Client: The target is a DNA-binding protein from Streptomyces: MHDQRRSQLLRGVLDLCLLALIGERPRYGYEFVEALTESGLDLVSEGSIYPLLARMERGGLVDSYRAPSAAGGAPRKYYRLTDAGAAELAAGRATWGTFTVAVTRTLEGQGGAQNSDAGDTGARHDTAGDQ

The starting nanobody, numbered sequentially along its chain, is: QLQLVESGGGLVQPGGSLRLSCAASGFTISSSSMAWVRQPHGKGLEYIATIFPGSNDTWYSDSVKGRFTISRDNAKNTLYLQMNSLKPEDTAMYYCAKTKHNEGPNGDDDYKGQGTQVTVSS

Consultant: All structures and changes in binding discussed here are predictions, not measurements.

Client: What does H101V/N102Y do in the binder's CDR3 loop?

Consultant: The modelled interface deteriorates. In the starting design, H101 rests against target Y30 and N102 against target Y50, whereas the mutant cannot be placed reliably. Either substitution could be responsible, and the starting design remains the template.

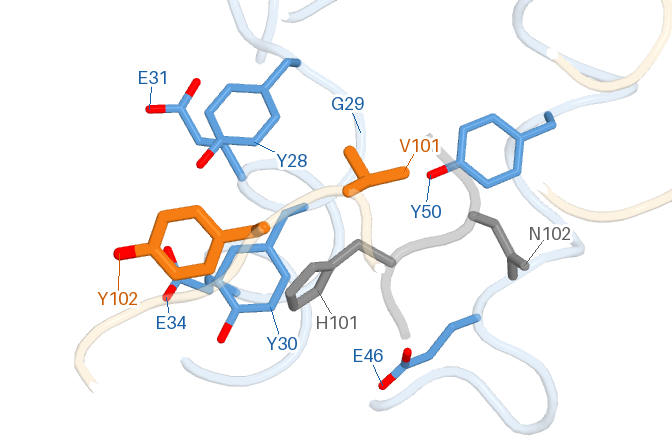
H101V/N102Y is overlaid on the earlier pose near target Y30 and Y50, with old side chains gray, new ones orange and target residues blue. Here and below, any dashes link polar atoms that lie close in one sampled model; a bond that most other predictions lack is treated as absent in the text.

Client: What about T58F, at the end of CDR2?

Consultant: Here too the modelled interface deteriorates. T58 hydrogen-bonds through its backbone to target R66. Phenylalanine could in principle keep that bond, so its bulk may be the trouble, but there is no dependable pose to confirm this.

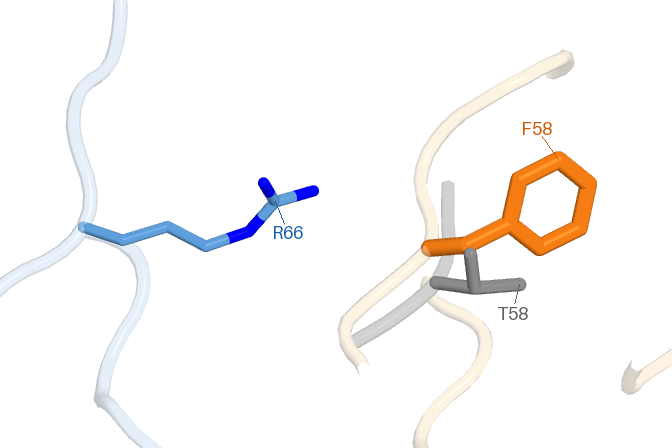
T58F is shown beside target R66.

Client: And N102H on its own?

Consultant: It makes the modelled interface deteriorate. The asparagine lies against target Y50, and with histidine the binder's position becomes uncertain. A ring may fit this spot less well than a small amide.

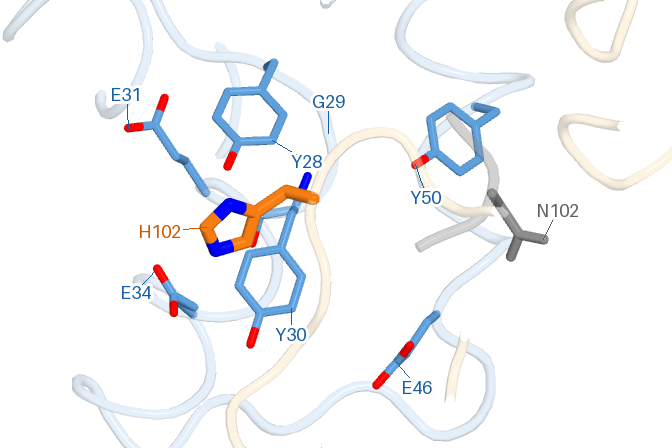
N102H is superimposed on the earlier pose near target Y28, Y30 and Y50.

Client: How does S33P in CDR1 fare?

Consultant: The modelled interface improves, and this mutant becomes the template. Serine has no consistent partner, but proline sits against target Y50. The binder shifts, bringing its F52 onto the same tyrosine. Proline's nonpolar ring pairs well with aromatic faces, which plausibly explains the gain.

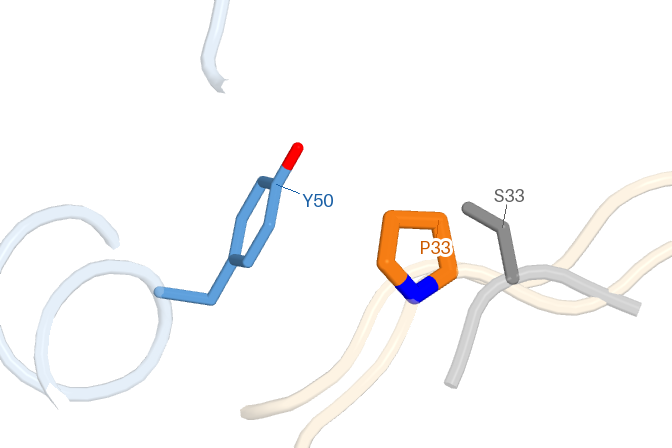
S33P appears with target Y50.

Client: What happens with D57T in CDR2?

Consultant: The modelled interface deteriorates sharply. In the template, D57 forms salt bridges with target R66 and K77, and the mutant has no trustworthy pose. Neutral threonine presumably cannot replace a carboxylate beside two positive side chains.

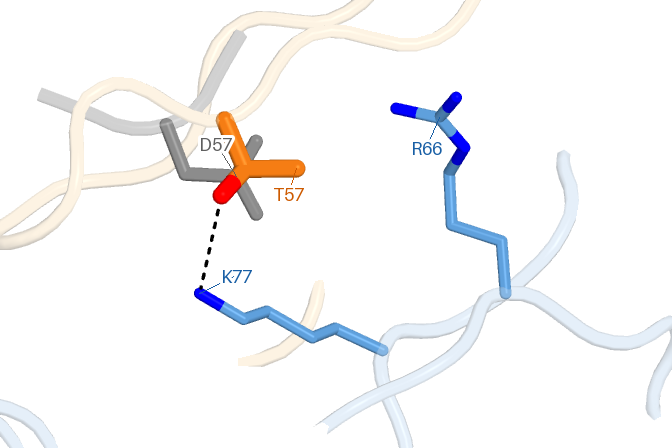
D57T is drawn with target R66 and K77.

Client: And F52M, in the same loop?

Consultant: With methionine the modelled interface improves, so F52M joins the template. Both side chains nestle against target Y50 and K77, while elsewhere binder K100 gains a salt bridge to target E46. A flexible hydrophobic chain may settle there more easily than a rigid ring.

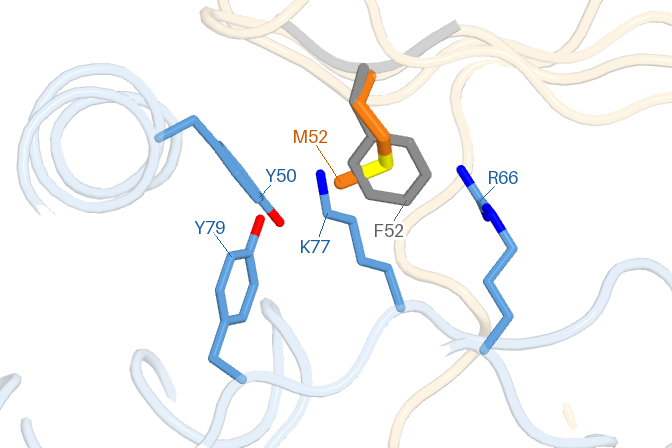
F52M is shown among target Y50, R66, K77 and Y79.

Client: What comes of S55F/N102D, spanning CDR2 and CDR3?

Consultant: The modelled interface deteriorates. Position 55 goes from grazing target A54 and K77 to grazing target R58. Position 102 trades a backbone hydrogen bond to target R76 for hydrogen bonds to target Y50 and the G29 backbone. The binder moves and gains contacts, including a salt bridge from its K98 to target E46, but its K100 loses that partner and its Y47 leaves target G73 and A74. The losses seem to outweigh the gains, though neither substitution can be singled out.

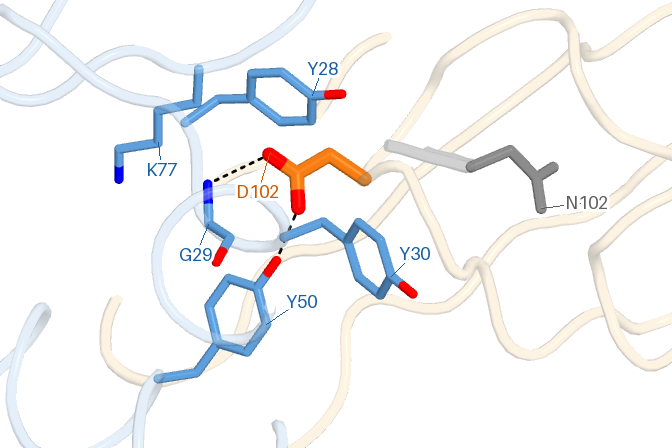
N102D is shown near target G29 and Y50, with the old binder overlaid on the new pose.

Client: How about H101E/E103Y in CDR3?

Consultant: The modelled interface improves, and both substitutions enter the template. H101 only brushes target Y28, whereas E101 lies against target Y28 and R76, hydrogen-bonds through its backbone to R76, and bonds to the backbone of target K77. Position 103 gives up a hydrogen bond to target Y28 and lays its tyrosine along the target's G72, G73 and A74, whose small size probably lets a ring approach closely. The bridge from binder K100 to target E46 is lost, yet the pair together comes out ahead.

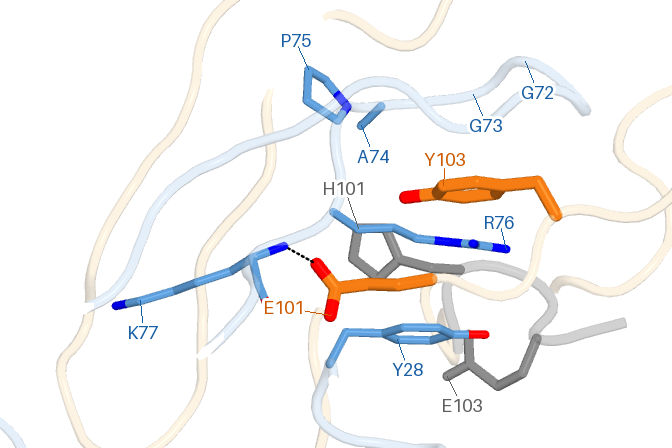
H101E/E103Y appears with target Y28 and G72 through K77, with the old binder overlaid on the new pose.

Client: What does the neighbouring G104F do?

Consultant: It causes the modelled interface to deteriorate. Glycine skims target A71, phenylalanine finds no lasting partner, and binder Y103 loses target G73. Replacing glycine may restrict the loop shape that positions the tyrosine.

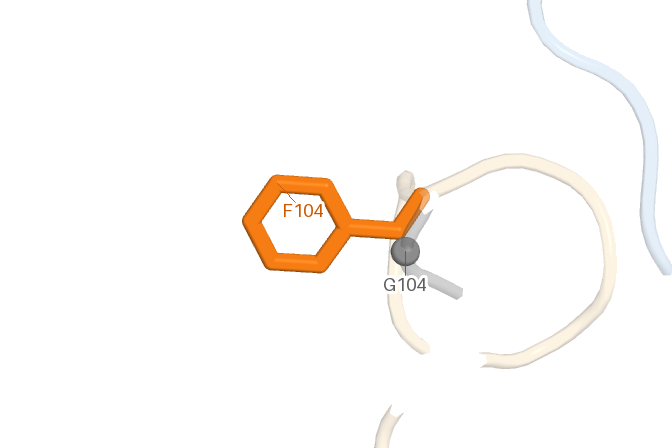
G104F is shown with no target residue near enough to draw.

Client: And K100G, also in CDR3?

Consultant: The modelled interface deteriorates greatly. Lysine lies along target Y30 and hydrogen-bonds to it, while glycine hardly reaches it. The binder shifts, and its E101 loses its hold on target Y28, R76 and K77, ending up beside the like-charged target E46. The long basic side chain apparently helps keep the loop in register.

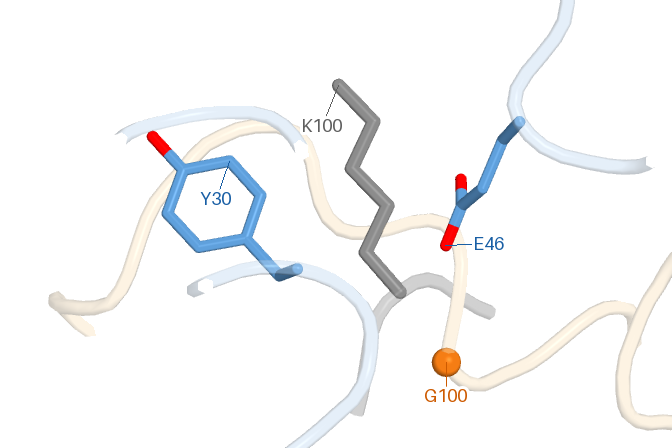
K100G is drawn with target Y30 and E46.

Client: What about S31A in CDR1?

Consultant: The modelled interface is essentially unchanged, so the template keeps serine. Both residues make only glancing contact with target G47 and Y50, suggesting that the hydroxyl contributes little. Binder Y47 loses target A74 at no evident cost.

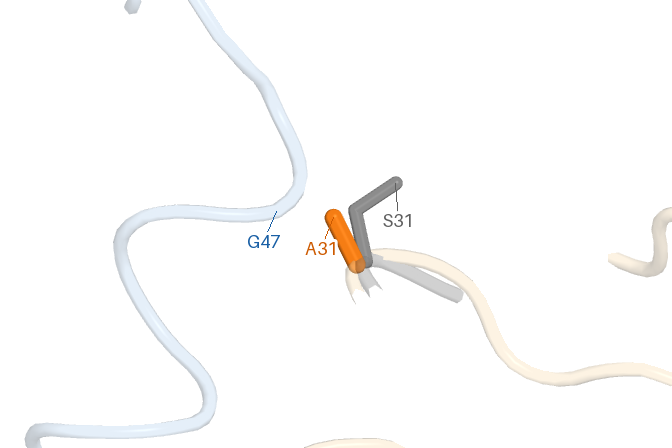
S31A appears beside target G47.

Client: How does D57Y turn out?

Consultant: The modelled interface deteriorates severely. Aspartate's salt bridges to target R66 and K77 are unavailable to tyrosine, and no reliable pose emerges. Since a small and a large neutral residue both do poorly, the missing charge is the likeliest cause.

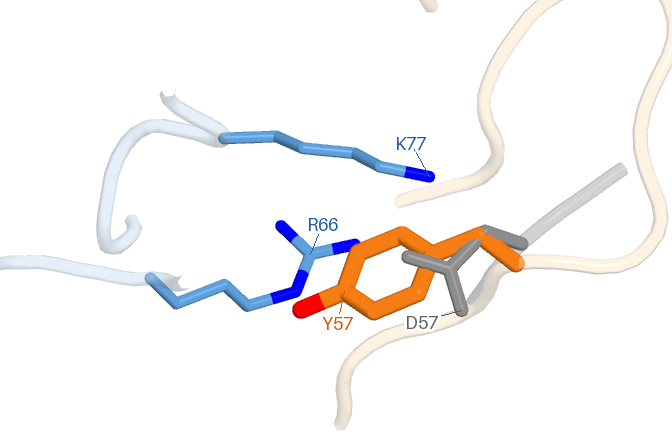
D57Y is overlaid on the earlier pose beside target R66 and K77.

Client: And the combination D57Y/G104W?

Consultant: Again the modelled interface deteriorates steeply. The mutant lacks both the acid that pairs with target R66 and K77 and the glycine near target A71, and its placement is uncertain. D57Y alone does comparable harm, so this says little about tryptophan.

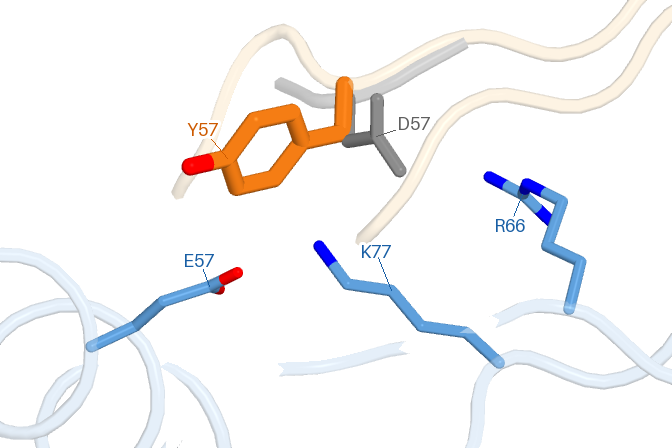
D57Y from the double mutant is overlaid on the earlier pose near target E57, R66 and K77.

Client: What is the effect of K98S/Y103K in CDR3?

Consultant: A large deterioration of the modelled interface follows. K98 forms a salt bridge with target E46, while serine makes no stable contact. Position 103 leaves the target's G72 to A74 stretch for target Y30. The pose changes, and binder E101 loses target Y28 and its bond to the target K77 backbone. Both substitutions may contribute.

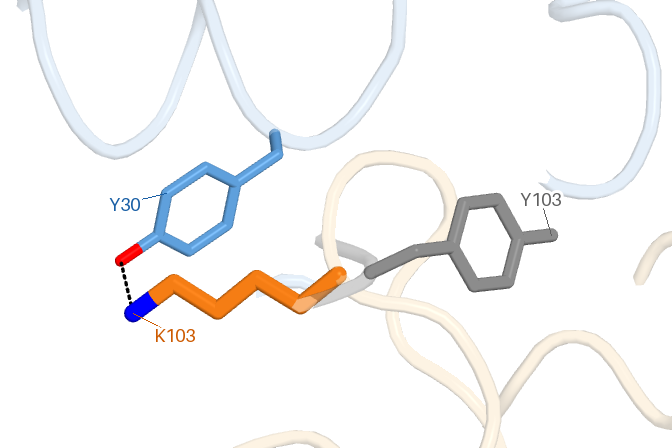
Y103K is shown with target Y30, with the old binder overlaid on the new pose.

Client: What about K98H alone?

Consultant: The modelled interface deteriorates markedly. Histidine, shorter and mostly neutral, does not keep the bridge to target E46. Binder E101 also loses its bond to the target K77 backbone, and binder Y103 slips off target G73 and A74. This suggests that K98 steadies the rest of CDR3.

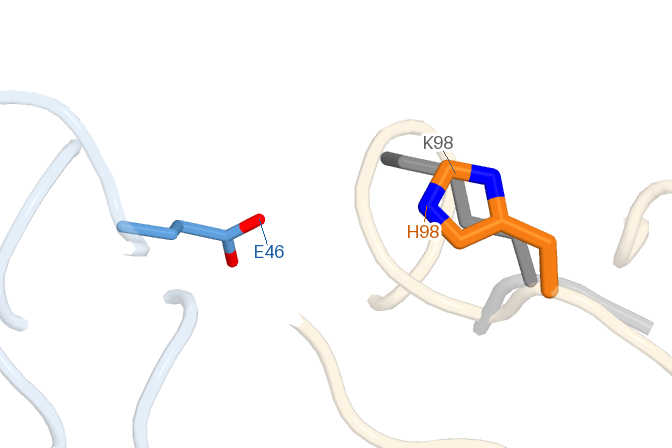
K98H is drawn with target E46.

Client: How does Y103S/G104I fare?

Consultant: The modelled interface deteriorates heavily. Isoleucine meets target A71 more fully than glycine does, but serine keeps none of the tyrosine's contacts with target G72, G73 and A74, and binder M52 loses target K77. One added contact probably cannot repay the missing ring, though removing glycine may also hurt.

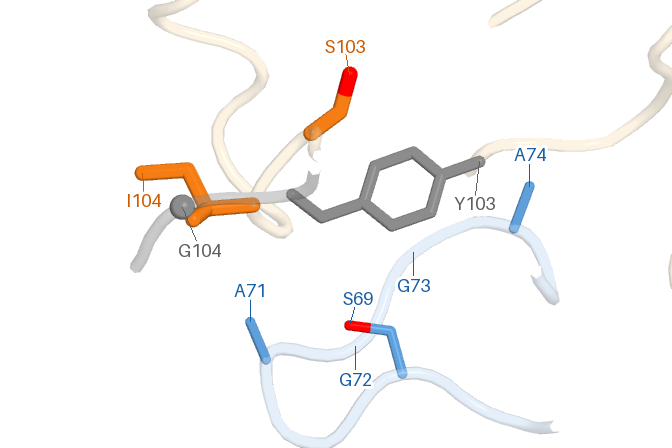
Y103S/G104I appears beside target S69 and A71 through A74.

Client: What happens with K100R?

Consultant: The modelled interface improves, making this mutant the template. Arginine keeps lysine's packing and hydrogen bond with target Y30 and adds a salt bridge to target E46. Its broad guanidinium group seems able to serve both partners at once. Binder N102 also gains a hydrogen bond to target R76, while binder W59 loses contact with target R66.

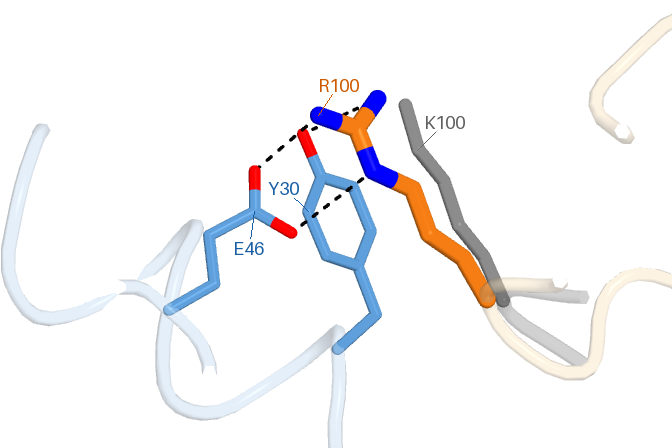
K100R is shown with target Y30 and E46.

Client: And G54V in CDR2?

Consultant: The modelled interface stays about level, and the template keeps glycine. Where glycine only brushes target Y50 and A54, valine rests against both and against target P51, and binder W59 regains target R66. The contacts do not explain why this brings no benefit.

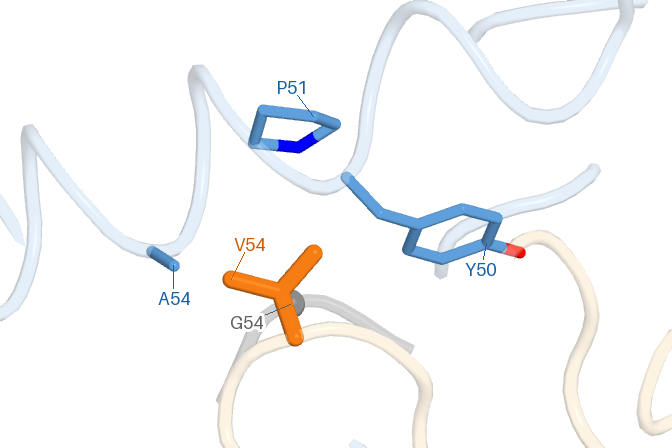
G54V is drawn with target Y50, P51 and A54.

Client: Which design comes out best overall?

Consultant: The one carrying S33P/F52M/K100R/H101E/E103Y. Its interface is confidently modelled and greatly improved over the start. Its sequence is: QLQLVESGGGLVQPGGSLRLSCAASGFTISSSPMAWVRQPHGKGLEYIATIMPGSNDTWYSDSVKGRFTISRDNAKNTLYLQMNSLKPEDTAMYYCAKTRENYGPNGDDDYKGQGTQVTVSS

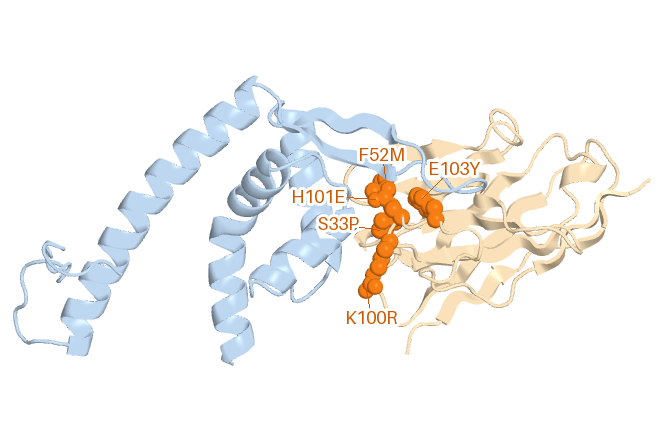
The whole final complex shows the target in pale blue and the binder in pale orange, with side chains that differ from the start as orange spheres.

Client: So what does this target want from a binder?

Consultant: The predictions favor matched charges at two sites: aspartate at binder position 57, facing the target's K77 and R66, and long basic side chains at 98 and 100, facing target E46. Arginine does best of those tried at 100, where it also holds target Y30.

Around target Y50, they favor nonpolar packing from binder P33, M52 and P53. The target's loop from S69 to R76 suits aromatic rings, supplied by binder Y103 and the framework residues Y47 and W59. Binder E101, introduced together with Y103, hydrogen-bonds to target R76 and the K77 backbone, and the small amide of binder N102 adds to the hold on R76.

They argue against removing the charge at 57, 98 or 100, and against a bulky ring at 58 or 104. Every mutant that replaces N102 or Y103 also fares worse, though mostly alongside another substitution. Extra contacts alone, as at binder position 54, do not guarantee stronger predicted binding.